The target is an NB-ARC domain-containing protein from Oryza meridionalis, possibly a single domain of it.

Target sequence: MPLHSLRSLHLGYCGSIPQLPERLGGLTALTEPSIWNCGGIKFLPESIQQLTNLLILDIAACPELKLWCTADENVMKLAHIKRKLSIRA

Starting nanobody (VHH), numbered sequentially along the chain: EVQLVESGGGVVQPGGSLRLSCAASGSDFSINAMAWYRQAPGKQRELVALITSSGRLKSADSVKGRFTISRVNAKDTVYLQMNSLRPEDTALYYCYMYDVGSDSINSYWGQGTLVTVSS

Predicted structure:
């Protein structure tokens, strides 16, 4: 299956990963990514805004990323998510 | 529980105006971002306008200069003033809350209010 037809991406137990790559925006078929227990990730890449098919974003056990998601400038970067957003520390 | 109740939709001629209202309850409105989305028949739901808790604004290019989002925190209410309405603005308009007021960040949706622009 080609990567740009990938509809789901599940990322877990990524404590040593400091950031997601900007190439994430190339997964244009993504609808329901989830990220959990990735305590080293502090922000989403700017390319998240290119994922215009996103329906659901589910983030859990990522306290730094939750903090990033509360800032006004970053809330605006998530406005393309069409159905459900859930972000838990 | 969070509840969002929209009102103000209706039928209007092209060039007309409407003001949508959304009354929120069940969360601390003043710290949350609010928005209006719309969904036309056969189309995906799209952002119309968003206002943050600090008053920062974002709107779709298709409505810039015609629609204005505003909020009155004392009334727990967000508004959408729609001017110079066009037939392509016909849609179900949804109130949206980006809720940061609990242990988690969650999105909430109203039931929608219908706007029909027809000659």

Every structure and every change in binding described here is a computed prediction, not a measurement.

## Mutant 1

p.Arg56Ser+p.Ile105Trp leaves the nanobody a much weaker binder in prediction. In the starting design, CDR2's Arg56 forms a salt bridge with target Glu73, while CDR3's Ile105 nestles among target Lys66, Cys69, Thr70 and Ile87. The mutant cannot be placed reliably on the target. Serine gives up the charge and tryptophan may crowd a snug site, so either could be responsible.

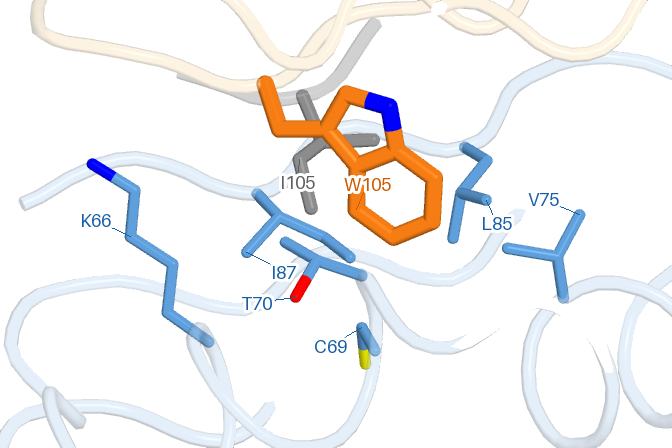
Binder swap p.Ile105Trp near target Lys66, Cys69, Thr70 and Ile87, with the old side chain gray, the new one orange and target residues blue. These views use one predicted model apiece and draw its polar contacts as dashes; the description keeps to bonds found in a majority of the models.

## Mutant 2

The binder is modified through p.Thr52Arg+p.Ser53Lys+p.Arg56Leu+p.Ser107Thr, and its predicted affinity falls sharply. In CDR2, Arg52 gains a salt bridge to target Asp72, but threonine's hydrogen bond there disappears, as do those from neighboring Ser54. Leu56 loses the bridge to target Glu73, and Lys53 finds no lasting partner. CDR3's Thr107 keeps serine's bonds to target Leu85, so the damage probably lies in CDR2.

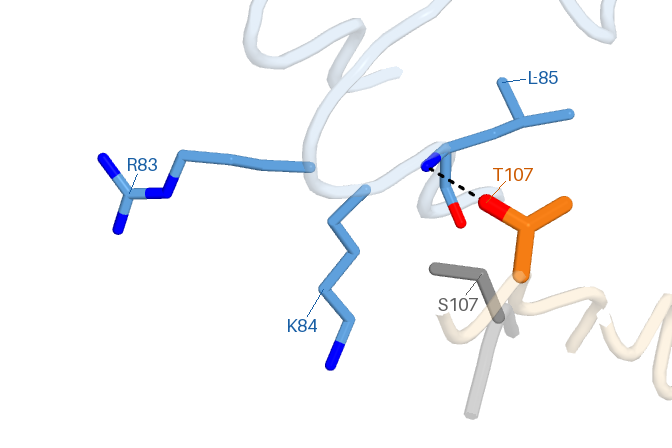
Binder swap p.Ser107Thr beside target Arg83, Lys84 and Leu85.

## Mutant 3

The model says p.Thr52Lys+p.Ser104Glu greatly weakens the interface. Binder Thr52 normally hydrogen-bonds to target Asp72 and rests against Met76, while binder Ser104 lies against target Arg88. Both swaps offer complementary charges, yet no dependable complex emerges. A long lysine may fit poorly where compact threonine sits.

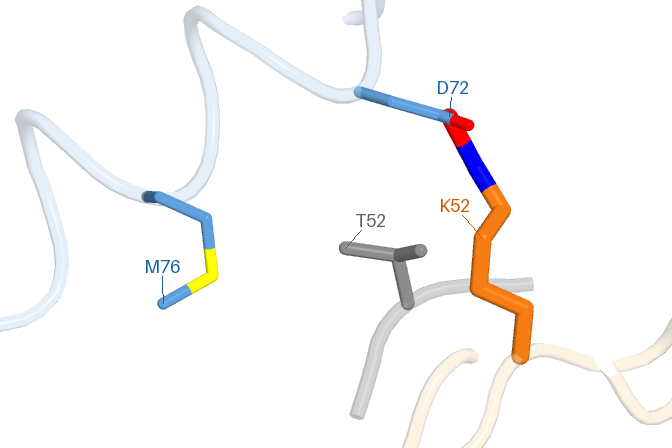
Binder swap p.Thr52Lys with target Asp72 and Met76.

## Mutant 4

Predicted outcome of p.Ser53Arg+p.Ser104Ile+p.Asn106Gln+p.Ser107Asn: a more stable complex. Binder Arg53 turns a glancing contact with target Asp72 into a salt bridge. In CDR3, Ile104 still lies against target Arg88, and Gln106 remains peripheral. Asn107 gives up a backbone-to-backbone bond with target Leu85, but hydrogen-bonds to the main chain of Arg83 and Leu85 and leans on Lys84 and Leu85. The bridge and this broader contact may both help. All four swaps carry forward as the working design.

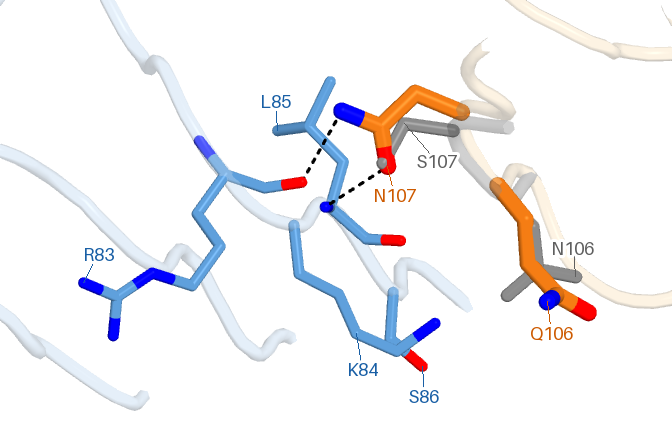
Binder swaps p.Ser107Asn and p.Asn106Gln along target Arg83, Lys84, Leu85 and Ser86.

## Mutant 5

p.Ser54Val+p.Tyr98Trp+p.Ile105Val+p.Gln106Ile is expected to leave the nanobody a far weaker binder. In the working design, Ser54 hydrogen-bonds to target Asp72, and CDR3's Tyr98 bonds to the backbone of target Cys69 while covering Val75 and Leu85. The swaps remove both binder hydroxyls, shorten the well-seated Ile105 and alter peripheral Gln106. With no trustworthy pose, their effects cannot be separated.

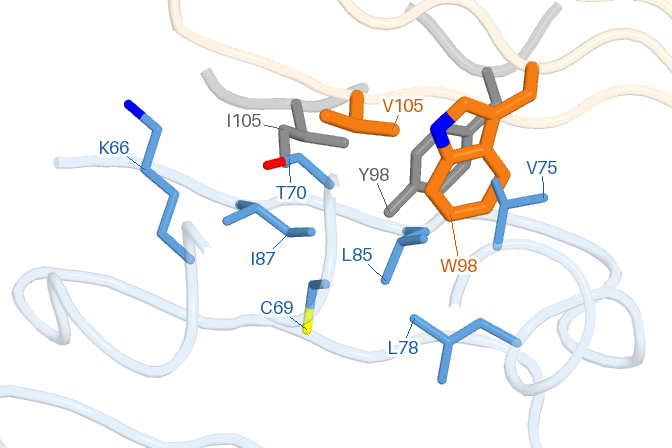
Binder swaps p.Tyr98Trp and p.Ile105Val among target Lys66, Cys69, Val75, Leu85 and Ile87.

## Mutant 6

With p.Thr52Lys+p.Arg53Gly+p.Ser54Asn+p.Tyr98Gly, computed affinity drops steeply. The three CDR2 swaps replace a cluster that holds target Asp72 through hydrogen bonds and a salt bridge, and Gly98 removes the ring lying over target Val75 and Leu85. The model finds no convincing arrangement, plausibly because two anchors are disturbed at once.

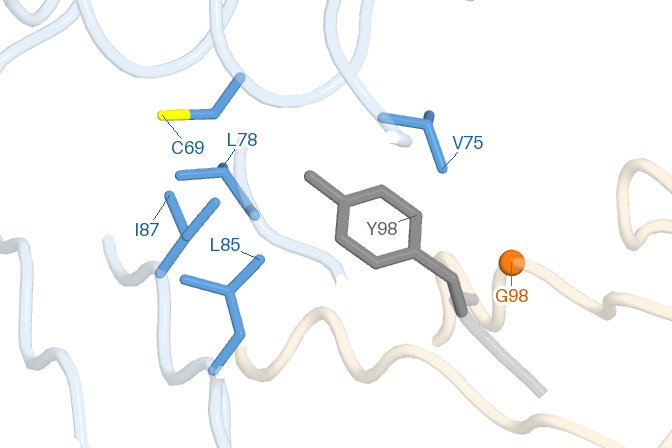
Binder swap p.Tyr98Gly near target Cys69, Val75 and Leu85.

## Mutant 7

According to the model, p.Tyr98Met+p.Asn107Glu severely weakens the interface. Binder Met98 still reaches target Val75, but loses Leu85 and has no hydroxyl for the Cys69 backbone. Binder Glu107 retains only contact with target Lys84, forming no salt bridge and losing asparagine's hydrogen bonds. Binder Ile105 also slips from target Lys66 and Cys69, suggesting that CDR3 loosens more widely.

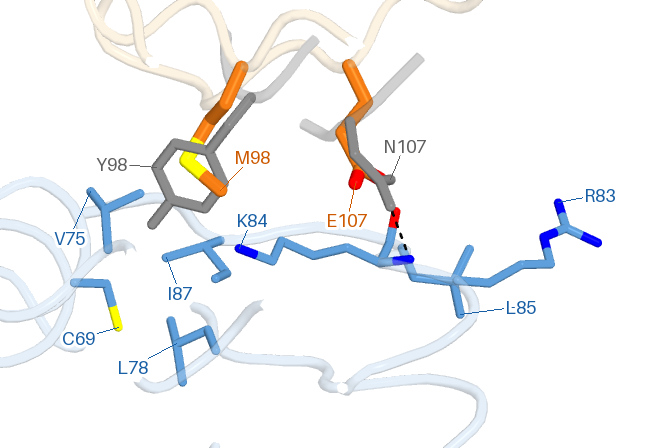
Binder swaps p.Asn107Glu and p.Tyr98Met with target Cys69, Val75, Lys84 and Leu85.

## Mutant 8

Modelled outcome of p.Arg53Tyr+p.Arg56Trp+p.Tyr98Leu+p.Ile104Tyr: a heavily destabilized complex. The binder's two arginines sit by target Asp72 and Glu73, an acidic patch that neutral aromatic rings should suit less well. Leu98 also lacks the hydroxyl that bonds to target Cys69, and Tyr104 adds bulk where isoleucine meets target Arg88. The binding geometry is too uncertain to single out a cause.

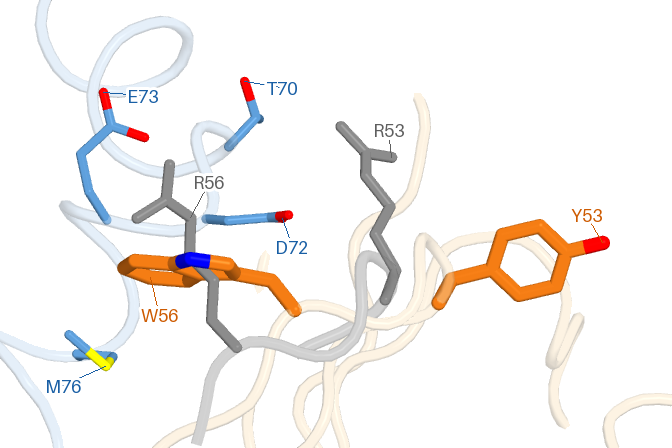
Binder swaps p.Arg56Trp and p.Arg53Tyr near target Asp72, Glu73 and Met76.

## Mutant 9

p.Thr52Gln+p.Arg53Ser+p.Tyr98Glu+p.Ile104Thr makes the nanobody a much poorer predicted binder. It changes two residues holding target Asp72 and one lying against target Arg88, and no credible pose results. Binder Glu98 would also put a charge against the nonpolar target residues Val75 and Leu85, which is likely to be costly.

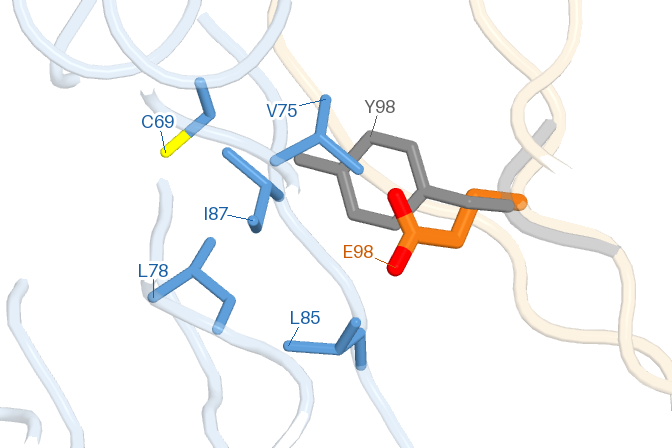
Binder swap p.Tyr98Glu, laid onto the working design's pose, near target Cys69, Val75 and Leu85.

## Mutant 10

Through p.Met34Leu+p.Arg53Ser+p.Ser54Arg+p.Asn107Gln the binder changes, and its predicted affinity falls. CDR1 position 34 makes no lasting target contact either way. The salt bridge to target Asp72 moves from binder position 53 to 54, with Ser53 supplying a hydrogen bond. Binder Gln107 stays against target Lys84 and Leu85 but loses asparagine's hydrogen bonds, and framework Trp109 loses its bond to target Arg83. These losses may explain the decline.

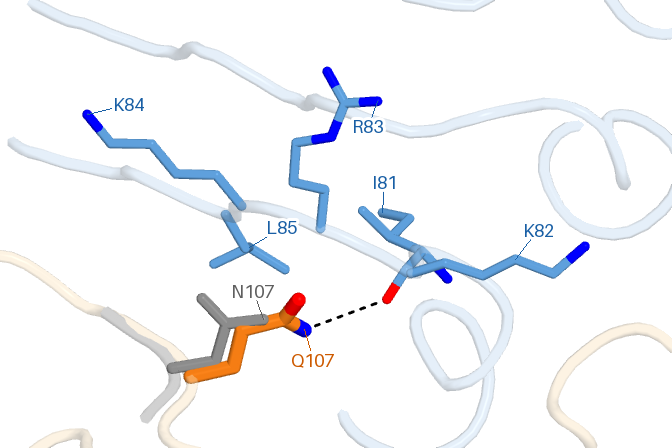
Binder swap p.Asn107Gln beside target Arg83, Lys84 and Leu85.

## Mutant 11

The model says p.Leu50Trp+p.Asn107Gly weakens the interface substantially. CDR2's Trp50 reaches target Val75 and Ala79, where leucine only grazes the surface, but binder Ser54 and Lys58 each lose a hydrogen bond, perhaps displaced by its bulk. Binder Gly107 restores the backbone pairing with target Leu85, yet has no side chain to cover that strand.

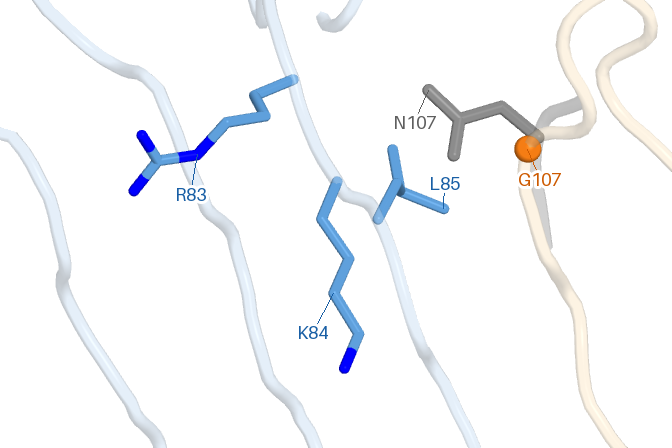
Binder swap p.Asn107Gly beside target Arg83, Lys84 and Leu85.

## Mutant 12

Computed outcome of p.Tyr98Leu+p.Asn107Ile: a less stable complex. Binder Leu98 preserves contact with target Val75 and Leu85, as Ile107 does with target Lys84 and Leu85. Neither side chain can hydrogen-bond, so links to the target backbone at Cys69, Arg83 and Leu85 vanish. Covering the same surface apparently does not repay them.

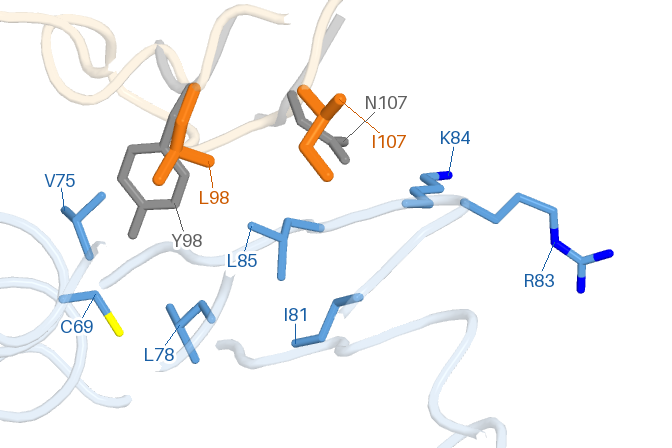
Binder swaps p.Asn107Ile and p.Tyr98Leu with target Cys69, Val75, Lys84 and Leu85.

## Mutant 13

p.Leu57Ile+p.Asn107Phe leaves the nanobody a stronger binder in prediction. CDR2's Ile57, like leucine, only brushes target Met76. Binder Phe107 gives up asparagine's hydrogen bonds, but its ring spreads along the target from Ile81 to Leu85. Framework Arg45 gains a hydrogen bond to target Lys82, Trp109 shifts its bond from target Arg83 to Lys82, and binder Leu50 settles against target Met76. The ring's wider reach is the likelier cause, though it is not tested alone. Both swaps join the working design.

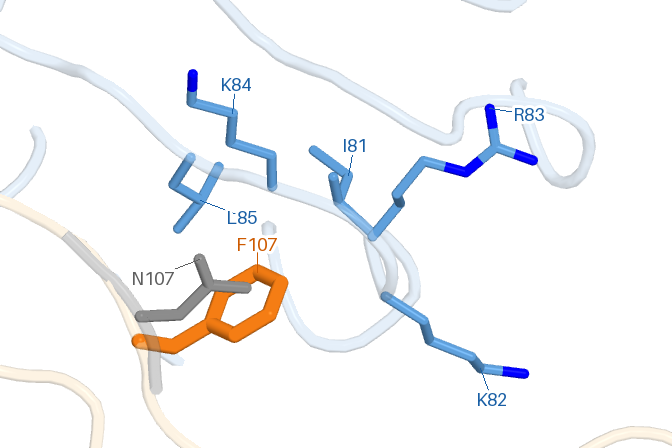
Binder swap p.Asn107Phe along target Ile81, Lys82, Arg83, Lys84 and Leu85.

## Mutant 14

Once the binder carries p.Tyr98Arg+p.Ile104Ser, its expected affinity plunges. Binder Ile104, now lying against target Ser86 and Arg88, reverts to the smaller serine, and the model cannot settle on a pose. Since the starting design tolerates Ser104, suspicion falls on Arg98, which brings a charge to the nonpolar patch at target Val75 and Leu85.

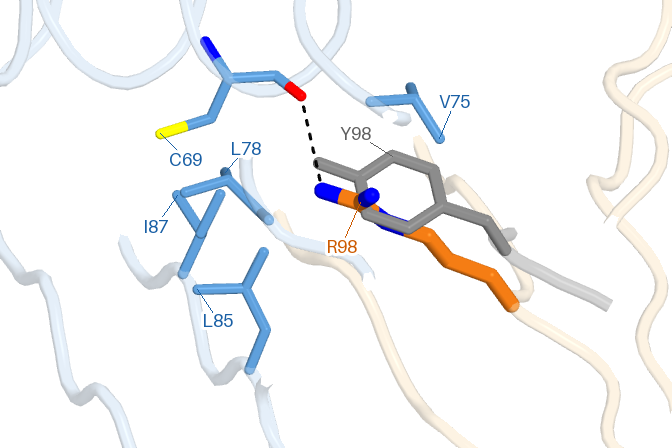
Binder swap p.Tyr98Arg near target Cys69, Val75 and Leu85.

## Mutant 15

In the model, p.Arg53Tyr+p.Phe107Lys weakens the interface drastically. No reliable complex is found. Binder Arg53 by now only skims target Asp72, so it has little direct contact to lose. Binder Lys107, however, replaces the broad ring with a positive charge near target Lys82, Arg83 and Lys84, where repulsion is plausible.

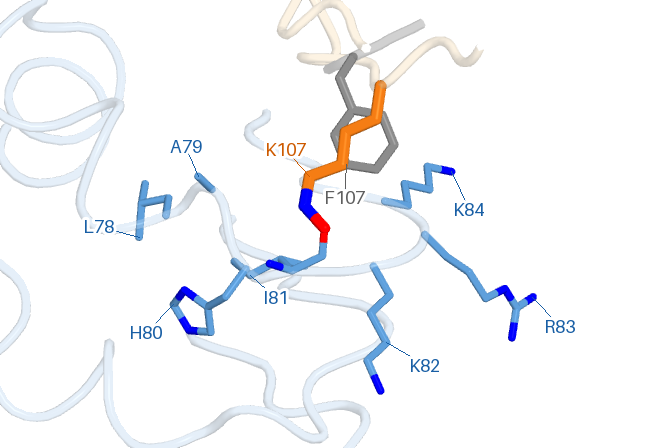
Binder swap p.Phe107Lys near target Ile81, Lys82, Arg83 and Lys84.

## Mutant 16

Predicted outcome of p.Arg53Ser+p.Tyr98Leu+p.Ser102Thr+p.Gln106Asp: a greatly destabilized complex. Binder Ser53 hydrogen-bonds to target Asp72, Thr102 bonds through its backbone to target Lys66, and Asp106 gains a salt bridge to target Lys84. But binder Leu98 keeps only target Val75, Thr52 loses its bond to target Asp72, and both framework bonds to target Lys82 disappear. The new polar contacts seem unable to replace the established ones.

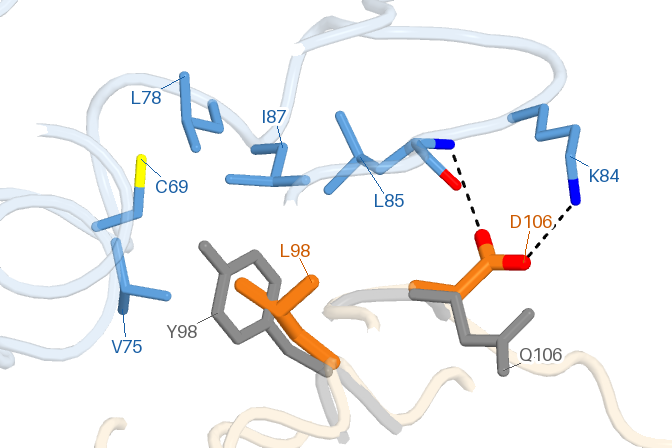
Binder swaps p.Tyr98Leu and p.Gln106Asp with target Cys69, Val75, Lys84 and Leu85.

## Mutant 17

p.Ser102Asp+p.Ile105Ser is computed to leave the nanobody a far weaker binder. CDR3's Asp102 gains a backbone hydrogen bond to target Lys66, while neighboring Asp103 loses its own. Binder Ser105 keeps the main-chain pairing with target Ile87 but loses isoleucine's side-chain contact with Lys66, Cys69 and Ile87. Leaving that site unfilled is the probable cost.

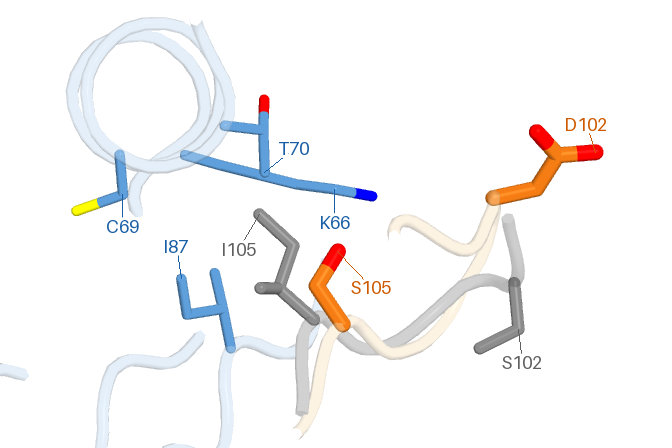
Binder swaps p.Ile105Ser and p.Ser102Asp near target Lys66, Cys69 and Ile87.

## Mutant 18

The binder is altered through p.Thr52Lys+p.Tyr98Met, and its modelled affinity falls a long way. Neither new residue keeps a lasting contact, so threonine's hold on target Asp72 and Met76 and tyrosine's on target Cys69, Val75 and Leu85 are gone. The nanobody shifts, with framework Tyr37 moving to target Met76 and Arg45 to target Ala79. The original residues presumably help set its orientation.

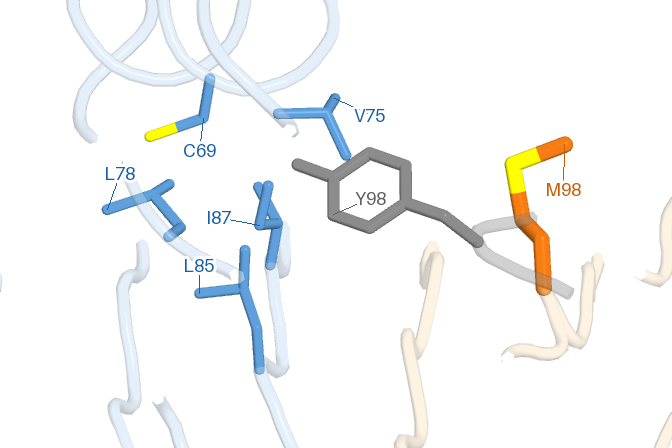
Binder swap p.Tyr98Met near target Cys69, Val75 and Leu85.

## What the target wants

The best design is mutant 13, which differs from the start by p.Ser53Arg+p.Leu57Ile+p.Ser104Ile+p.Asn106Gln+p.Ser107Phe. It is predicted to bind far better than the starting design, with a confidently modelled interface.

Final sequence: EVQLVESGGGVVQPGGSLRLSCAASGSDFSINAMAWYRQAPGKQRELVALITRSGRIKSADSVKGRFTISRVNAKDTVYLQMNSLRPEDTALYYCYMYDVGSDIIQFYWGQGTLVTVSS

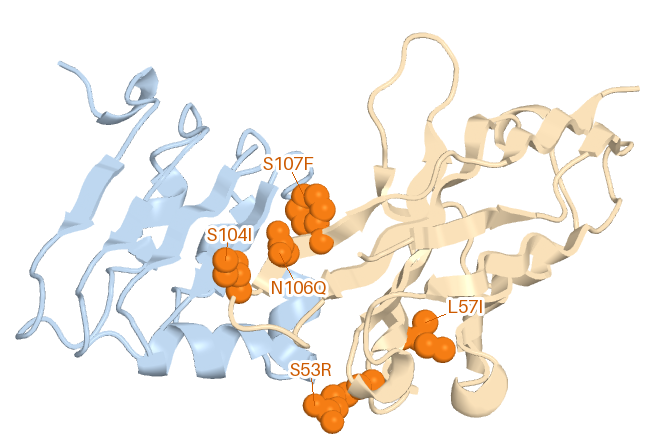
The whole final complex, with the target pale blue, the binder pale orange and side chains that differ from the start as orange spheres.

Along the target's helical surface, the predictions favor small hydroxyl side chains at binder positions 52 and 54 to hydrogen-bond with target Asp72, while binder Leu50, Thr52 and Lys58 surround target Met76. They favor tyrosine at binder position 98, combining a ring over target Val75 and Leu85 with a hydroxyl for the Cys69 backbone. At binder position 105 they favor isoleucine, which fits between target Lys66, Cys69 and Ile87 while its backbone pairs with the strand.

Further along that strand, they favor a broad aromatic ring at binder position 107, covering target Ile81 to Leu85. Binder Ile104 rests on target Ser86 and Arg88, and framework Tyr37, Arg45 and Trp109 add hydrogen bonds at target Ala79 and Lys82.

The predictions argue against long side chains at binder position 52, replacing Tyr98, resizing Ile105, and putting a charge or glycine at 107. A new salt bridge is no guarantee of a gain when existing contacts are lost. Because every mutant combines swaps, these preferences are inferred from recurring patterns rather than isolated effects.